The target is a PIN domain nuclease from Bacteroidota.

Target sequence: MKYVFIDTNIIVDLIGDRKPFSKYAIEIFTLAESKSLKLFTSSHTLATTYYILKSVMHDKALREVMSSMLEYVTVISVTEDIIRKSFRSKYSDVEDAIQIYCASTIPKMNCIVTRNTKDFKNSEIRALAPDQLLSEL

Starting minibinder sequence: MKKKKKYFSPDDLFKAAQQLKKEKGLSKVQALVLLTAIFRVSKESEDSDEVPLDLLIAAAKQSPNGDSRKFLKALAAAALKLERKKRKRRR

Here is the predicted structure of the unmutated complex.
């Protein structure tokens, strides 16, 4: 079972039905339900995702949807240590650094899945687009 | 709310969907995807979090997939059943 860190865009693709990418997000979460993948994300990602999705759902519906989605995703807490490392990092985007350092707290982490692989090209943990991940399985 | 109107809270729809997953074999992810579609449409047409029964029926009629249509009709029935049980317990 591969350990995979998912970025904000994967969750937004799933819940917001962002074509043509939503089909990949659905398949990734289906694989998590069948225990073929173990999904991780950061607490920062969830807060950002909630803020983005407020435009497409009423608040109670969004909270229920996100709570249900958490059955499939393990949440990594963003710690003070991670924040301090991120501000001191060589990465050009601090939010990406936060994600990379969160993912790095899990030794078995195989990859970070994001539609923005270029932003993660210097990451010690390899970054894959959703379709690239699915082609390896 | 004990009005005669036919609206459902998001929580009630999730509970109804979980009951149907047990009975109809639809995966929890498939159910989640269908519910997100309902809630997105409801955001555009309703001012509140509650989802009208008519919206579920309309979504079922417009579904291009027979399985999705059957699920949406069954979801409405399950949600009505849960509402009736809640009224019986709150006399």
């Amino acid at each position: 079972m591969k350990y995979v860190f998912i970025d904000t865009n994967i969750i937004v693709d799933l819940i917001g039905d962002r074509k043509p990418f939503s089909k990949y997000a659905i398949e990734i979460f289906t694989l998590a339900e069948s225990k073929s993948l173990k999904l991780f994300t950061s607490s920062h990602t969830l807060a950002t995702t909630y803020y983005i999705l407020k435009s497409v759902m009423h608040d109670k519906a969004l909270r229920e949807v996100m709570s249900s989605m958490l059955e499939y995703v393990t949440v990594i807490s963003v710690t003070e240590d991670i924040i301090r490392k991120s501000f001191r990092s060589k990465y050009s985007d601090v939010e990406d650094a936060i994600q990379i350092y969160c993912a790095s707290t899990i030794p078995k982490m195989n990859c970070i899945v994001t539609r923005n692989t270029k932003d993660f090209k210097n990451s010690e943990i390899r970054a894959l687009a959703p379709d690239q991940l699915l082609s390896e399985l | 709310m004990k009005k005669k109107k036919k609206y459902f809270s998001p929580d009630d729809l999730f509970k109804a969907a979980q009951q149907l997953k047990k009975e109809k074999g639809l995966s929890k992810v498939q159910a989640l995807v269908l519910l997100t579609a309902i809630f997105r449409v409801s955001k555009e047409s309703e001012d509140s979090d509650e989802v009208p029964l008519d919206l579920l029926i309309a979504a079922a009629k417009q579904s291009p997939n027979g399985d999705s249509r059957k699920f949406l009709k069954a979801l409405a029935a399950a949600a009505l059943k849960l509402e009736r049980k809640k009224r019986k317990r709150r006399r």

Every structure and effect on binding described here is computed by a structure prediction model, so each is presumably a sensible guess, but none is a measurement.

The first candidate, Ser27Pro/Arg40His/Ser48Met, comes out far behind the starting design in the prediction. In the starting binder, Ser27 hydrogen bonds to target Glu33, and the Ser48 backbone to target His58. Binder Arg40 forms a salt bridge with target Asp17 and a hydrogen bond to the backbone of target Ile15. Histidine is shorter and mostly neutral, and proline has no hydroxyl, so either could break a polar link, but the variant cannot be placed reliably on the target. The starting design remains the running best.

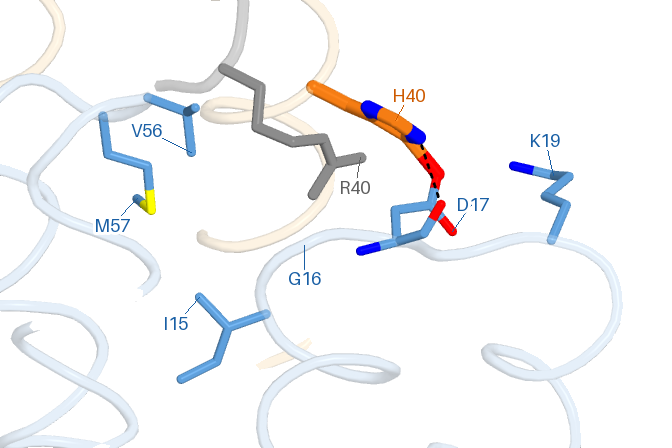
Arg40His near target Ile15, Gly16 and Asp17, with the old side chain gray, the new one orange and target residues blue. Only one of the repeated predictions is pictured each time, with dashes for its possible hydrogen bonds; the description keeps to bonds found in a majority of the models.

Phe14Asn/Ser48Leu is strongly disfavored by the calculation and is dropped. Phe14, on the binder's first helix, lies against Glu64, Val65 and Ser68 of a target helix. No dependable complex emerges, plausibly because a small polar asparagine cannot cover that surface, though the loop change may also contribute.

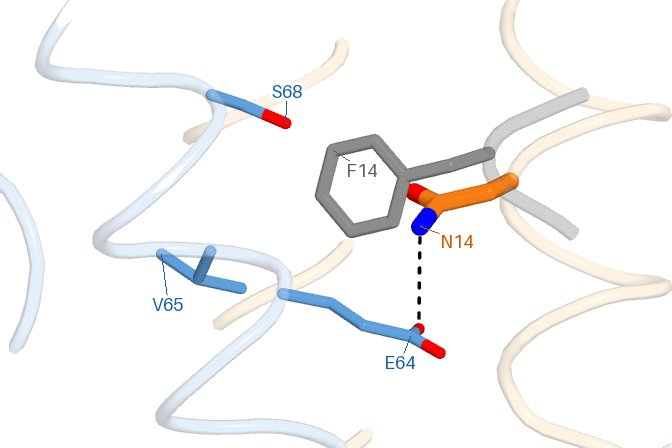
Phe14Asn beside target Glu64, Val65 and Ser68.

With Asp11Asn/Leu32Phe/Lys43Leu, the predicted loss is large, and the binder's position becomes uncertain. Neutralizing binder Asp11 should ease repulsion from target Glu64, so suspicion falls on the binder's second helix. There Leu32 fits against target Val65 and Met69, where a ring may be too bulky, and Lys43 runs along target Val56, Met57 and His58, which a shorter, branched leucine may not follow.

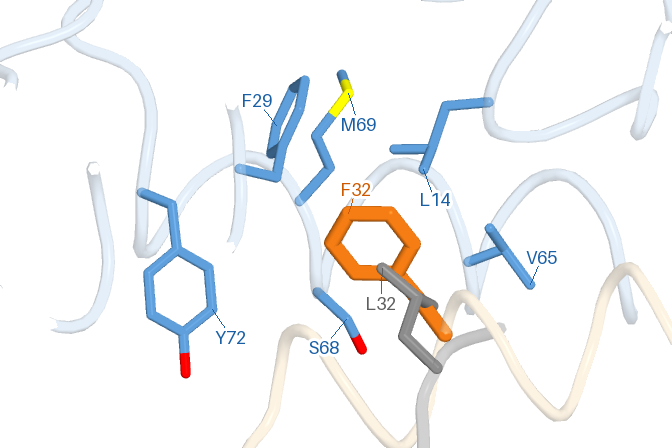
Leu32Phe among target Val65, Ser68, Met69 and Tyr72.

Phe39Gln/Glu46Arg also falls far behind in the prediction, with no trustworthy arrangement of the chains. Binder Phe39 covers a hydrophobic patch of target Met57, Ala61 and Val65, which a polar amide would probably suit poorly. Binder Glu46 bonds to target His58 through its backbone, so the cost of reversing its charge is harder to judge.

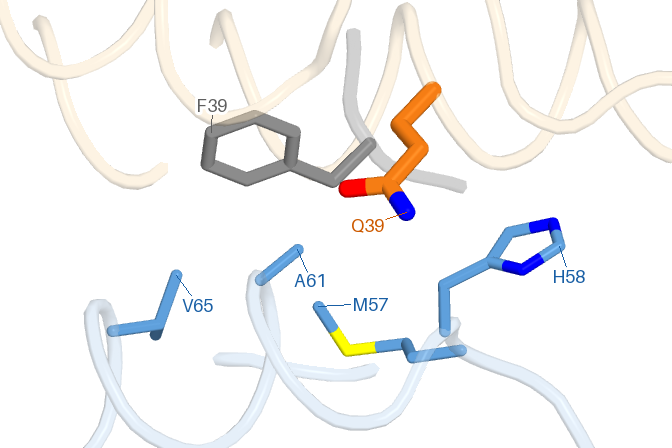
Phe39Gln facing target Met57, Ala61 and Val65.

For Val29Phe/Arg40Lys/Asp47Glu, the calculation gives a large predicted loss. Binder Val29 sits against target Phe29, Glu33 and Tyr72, and the new ring keeps these neighbors while reaching target Leu14, Ile26 and Thr30. Binder Lys40, however, loses the salt bridge to target Asp17 and only bonds to the backbone of target Gly16. Binder residue 47 just grazes target His58 either way. The extra packing does not rescue the candidate, perhaps because the arginine matters more.

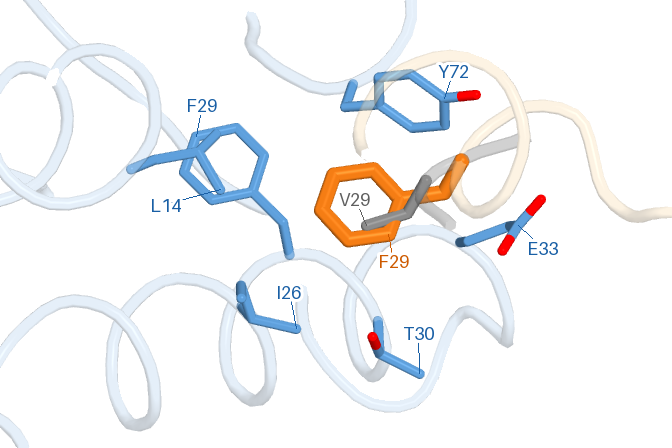
Val29Phe surrounded by target Ile26, Phe29, Glu33 and Tyr72.

Phe14Tyr/Lys43Leu/Glu46Asp is heavily disfavored by the calculation, which finds no convincing binding mode. The tyrosine adds a hydroxyl to the ring beside target Val65, the leucine replaces a long chain lying along target residues 56 to 58, and the aspartate shortens a loop residue. Lys43Leu has now appeared in two large losses, though never alone.

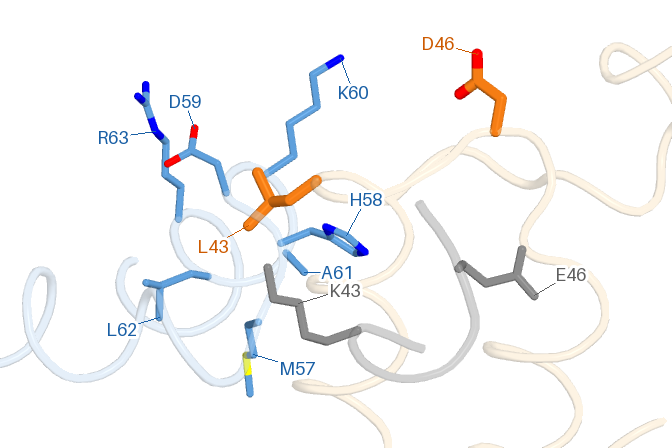
Lys43Leu/Glu46Asp laid onto the earlier design's pose, near target Met57, His58 and Asp59.

Val33Ile/Arg40Tyr comes out far behind in the prediction and leaves the complex unresolved. Binder Val33 touches target Ile26, and isoleucine adds only a little bulk there. Tyrosine is the more drastic change, since it cannot supply the positive charge that pairs with target Asp17.

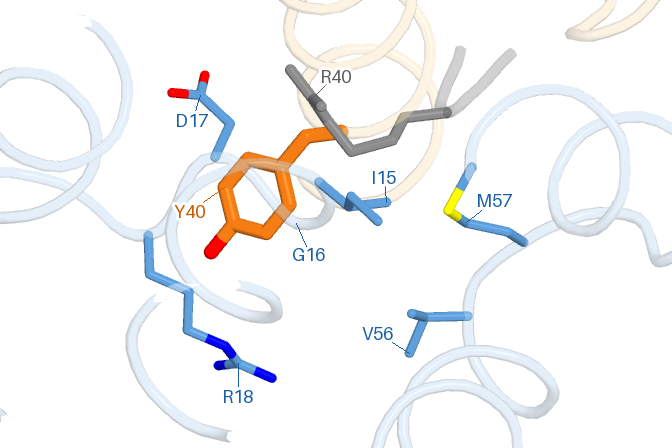
Arg40Tyr next to target Gly16, Asp17 and Met57.

Arg40Lys/Glu46Ile brings another large predicted loss. Binder Ile46 keeps the backbone bond to target His58. Binder Lys40 contacts target Met57 and the Gly16 backbone, but again misses target Asp17 and Ile15. Farther off, binder Val29 loses its backbone bond to target Glu33, while binder Lys28 gains contact with target Tyr72. Both Lys40 candidates suggest that charge alone is insufficient, and that this site needs arginine's reach and its broad hydrogen-bonding head.

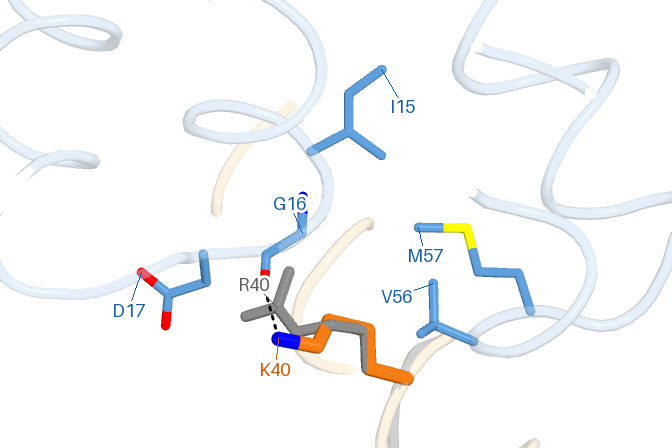
Arg40Lys with target Ile15, Gly16, Asp17 and Met57.

The candidate Arg40Gln/Lys43Met/Ser48Gln is strongly disfavored by the calculation. It removes two positive side chains that flank target Met57, including the partner of target Asp17. That fits the earlier losses involving binder Arg40, but without a reliable complex the blame cannot be divided.

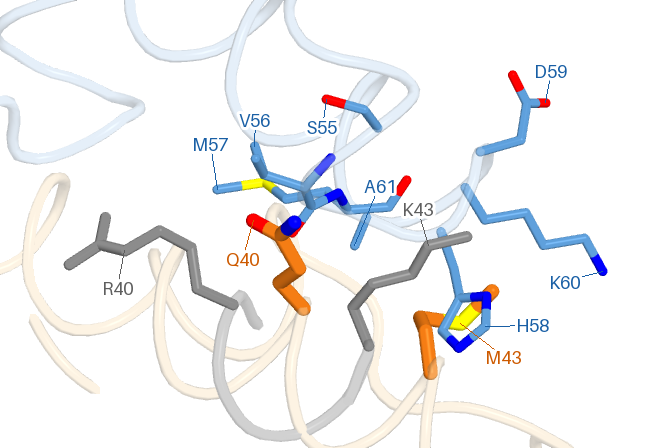
Arg40Gln/Lys43Met laid onto the earlier design's pose, beside target Val56, Met57 and His58.

Thr36Asn/Phe39Ile/Ser42Lys lands far behind in the prediction, with no settled placement. Binder Thr36 and Phe39, a helical turn apart, both rest on target Met57 and Val65, and a more polar residue alongside a smaller one may cover them poorly. Binder Ser42 only brushes target His58, where lysine could add crowding. None of the changes so far is carried forward.

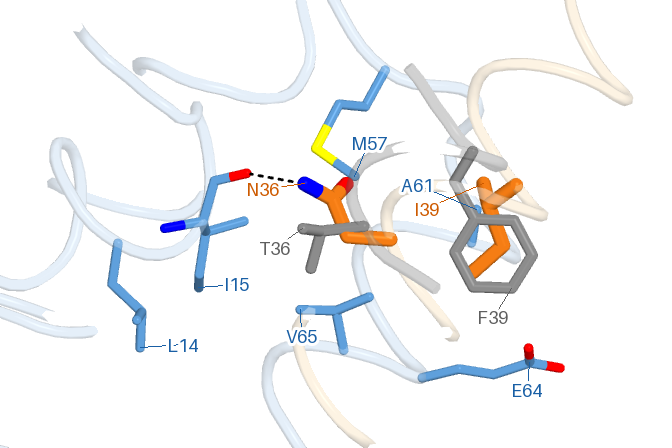
Thr36Asn/Phe39Ile opposite target Met57, Ala61 and Val65.

Leu20Ala/Ser27Thr/Ser45Lys comes out ahead in the prediction and becomes the running best. Binder Thr27 keeps the hydrogen bond to target Glu33 and, like serine, is well suited to cap the helix that follows. Binder positions 20 and 45 make no consistent contact with the target before or after. The contacts do not explain the gain, and no single change can claim it.

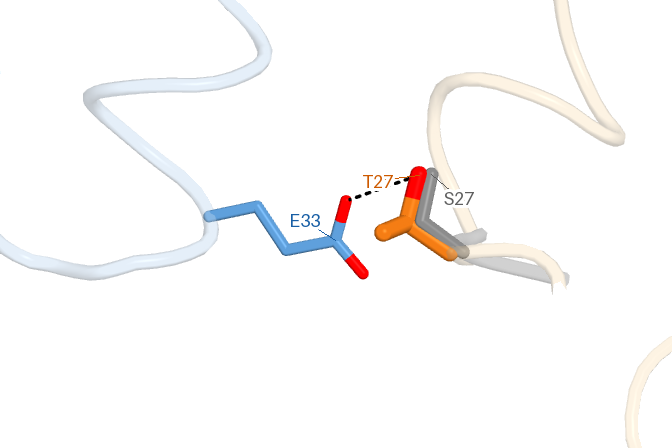
Ser27Thr beside target Glu33.

On this new background, Arg40Leu/Asp49Glu gives a large predicted loss and is discarded. Leucine can make neither of the arginine's polar links to target Ile15 and Asp17. Binder Asp49 hydrogen bonds to the backbone of target Asp59 and Lys60, and glutamate retains the carboxylate for that job. The modelled complex is too uncertain to inspect, but the leucine is the likelier cause.

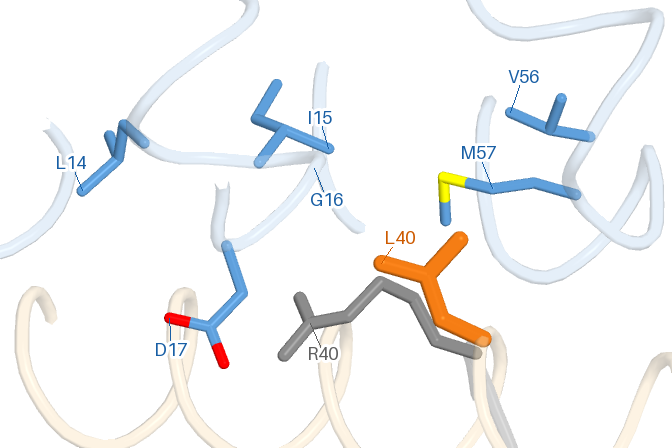
Arg40Leu near target Ile15, Asp17 and Met57.

Asp11Lys/Gly66Pro is favored by the calculation, and both changes join the running best. Binder Asp11 holds a negative charge close to target Glu64, whereas Lys11 lies against that glutamate. Relief of repulsion is a reasonable explanation, although no salt bridge is seen. Binder position 66, in the fourth helix, has no lasting target contact as either residue, but proline could act through the fold, so the credit stays with the pair.

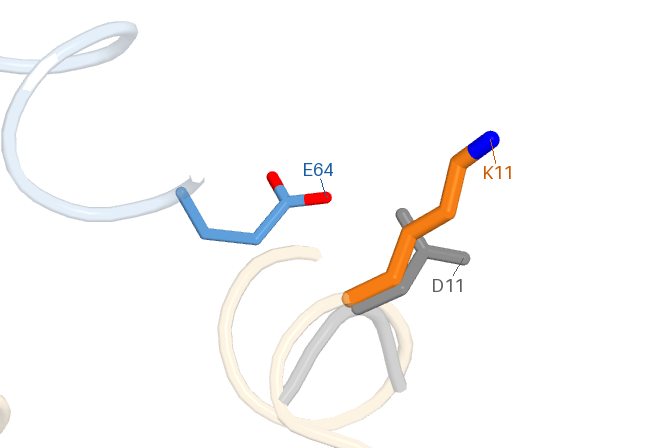
Asp11Lys next to target Glu64.

Phe14Gln/Lys28Met comes out level with the running best in the prediction and is not kept. Binder Gln14 trades the ring's packing for a hydrogen bond to target Ser68. Binder Met28 gives up a salt bridge with target Glu71, leans on target Tyr72 and keeps its backbone bond to target Glu33. The binder also loses the contacts of Thr27 with target Glu33, Val29 with target Tyr72, and Thr36 with target Ile15. The new interactions may offset these losses, and a ring at binder position 14 appears dispensable in this setting.

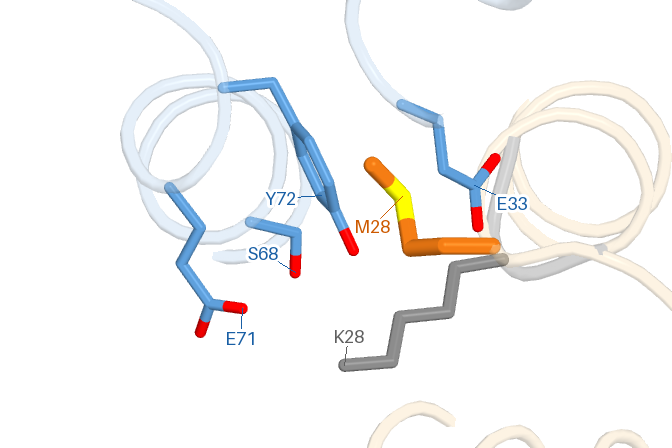
Lys28Met among target Glu33, Glu71 and Tyr72.

Thr36Ile/Asp49Glu/Lys85Glu yields neither a predicted gain nor a loss, so the running best stands. Binder Ile36 touches target Ile15, Met57 and Val65, as the threonine does. Binder Glu49 holds the backbone of target Lys60 but no longer that of Asp59, and binder residue 85 stays out of the interface. Meanwhile, binder Arg40 moves its hydrogen bond from target Ile15 to Gly16, and binder Leu32 loses touch with target Met69.

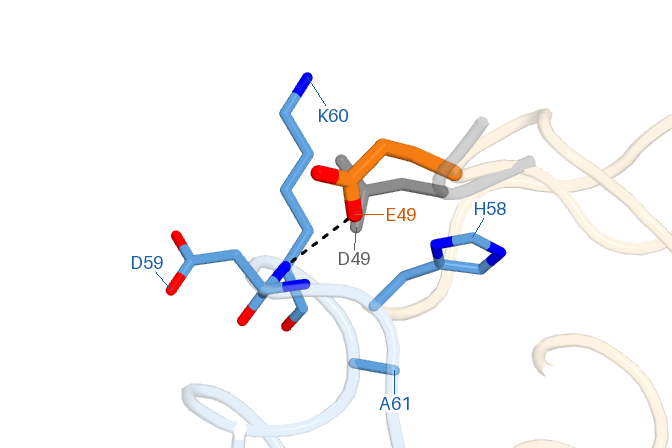
Asp49Glu by target His58, Asp59 and Lys60.

With Thr36Ile/Ser48Gly/Asp49Glu, the prediction is again about even, and nothing is adopted. Binder Gly48 preserves the bond to target His58, which needs only a backbone, and binder Glu49 bonds to target Lys60. The same shifts recur at binder Leu32 and Arg40, and this time both Ile36 and Arg40 of the binder lose contact with target Met57, at no evident cost.

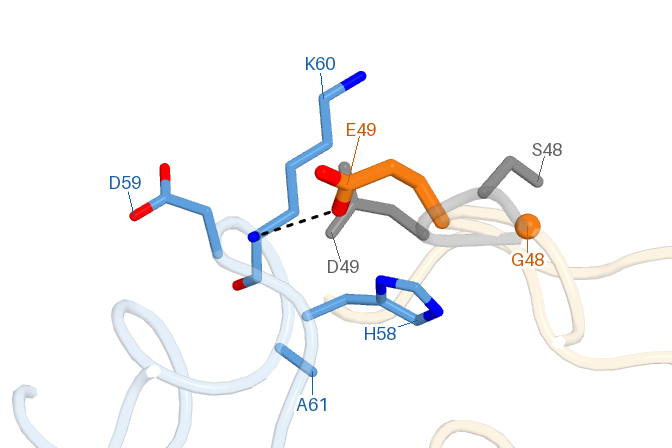
Ser48Gly/Asp49Glu alongside target His58, Asp59 and Lys60.

Thr36Ile/Asp49Glu alone roughly ties with the running best in the calculation and does not replace it. Binder Ile36 keeps the threonine's neighbors, suggesting that a branched shape matters more here than a hydroxyl. Binder Glu49 now reaches the backbone of both target Asp59 and Lys60. Once more, binder Leu32 leaves target Met69 and binder Arg40 switches its bond to target Gly16.

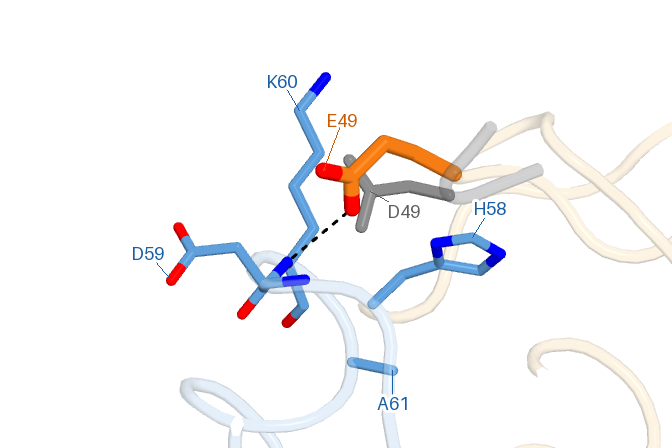
Asp49Glu with target His58, Asp59, Lys60 and Ala61.

Phe14Leu/Arg40Glu/Lys43Asn comes out far behind in the prediction and is dropped. Binder Glu40 would face target Asp17 with a like charge where the arginine forms a salt bridge. The other two changes shrink the binder side chains that cover target Val65 and His58. Repulsion is a plausible cause, though no reliable complex is available to confirm it.

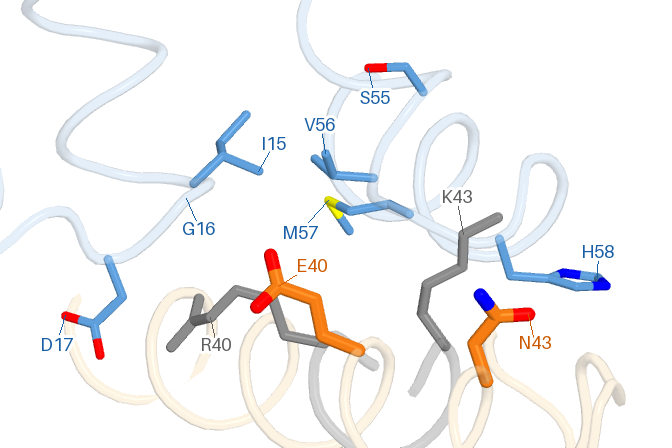
Arg40Glu/Lys43Asn near target Asp17, Val56, Met57 and His58.

Ser48Gly/Asp49Glu makes no appreciable difference to the prediction and is set aside. The binder loop retains its hydrogen bonds to target His58, Asp59 and Lys60. Binder Leu32 and Arg40 are undisturbed, which points to Thr36Ile as the source of their earlier shifts. The tolerance of Asp49Glu also strengthens the case that Arg40Leu drives the loss when those two are paired.

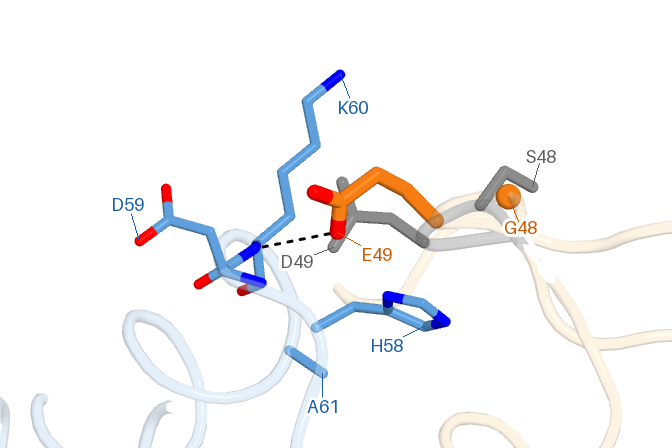
Ser48Gly/Asp49Glu beside target His58, Asp59, Lys60 and Ala61.

The best design overall carries Asp11Lys/Leu20Ala/Ser27Thr/Ser45Lys/Gly66Pro. It comes out ahead of the starting design in the prediction, and its interface is modelled with confidence.

Final minibinder sequence: MKKKKKYFSPKDLFKAAQQAKKEKGLTKVQALVLLTAIFRVSKEKEDSDEVPLDLLIAAAKQSPNPDSRKFLKALAAAALKLERKKRKRRR

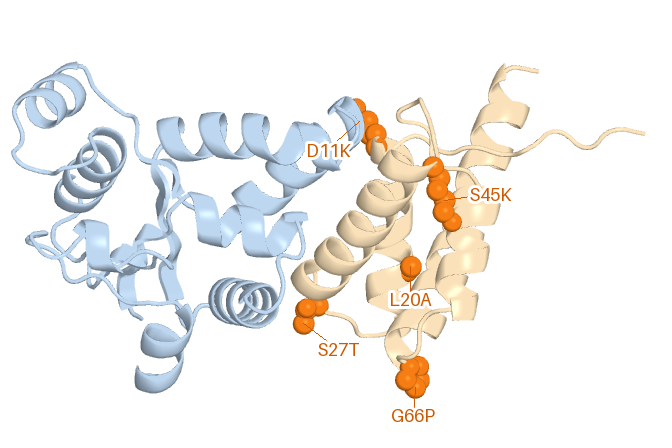
The whole final complex, with the target pale blue, the binder pale orange and the side chains that differ from the start as orange spheres.

Against this target, the predictions favor a binder whose second helix carries most of the interface. Its Val29, Leu32, Val33, Thr36 and Phe39 cover a largely hydrophobic surface that includes target Ile26, Phe29, Met57, Val65 and Met69. Compact aliphatic side chains appear to suit binder positions 29, 32 and 33, threonine or isoleucine position 36, and an aromatic ring position 39. The clearest preference is for arginine at binder position 40, paired with target Asp17. Every candidate that replaces it, even with lysine, shows a large predicted loss, as does every one that replaces binder Lys43, although neither residue is ever changed alone.

Around that helix, the predictions favor threonine at binder position 27 toward target Glu33 and lysine at 11 beside target Glu64, each as part of a combined change. Binder position 14 is served by phenylalanine, or by glutamine in the company of Lys28Met. In the binder loop that meets target His58 to Lys60, serine or glycine fits at 48 and either acidic residue at 49. The changes to avoid, on this computed evidence, are replacing binder Arg40 or Lys43, shrinking Phe39 or making it polar, and probably adding bulk at 32 or 48 or leaving a negative charge next to target Glu64.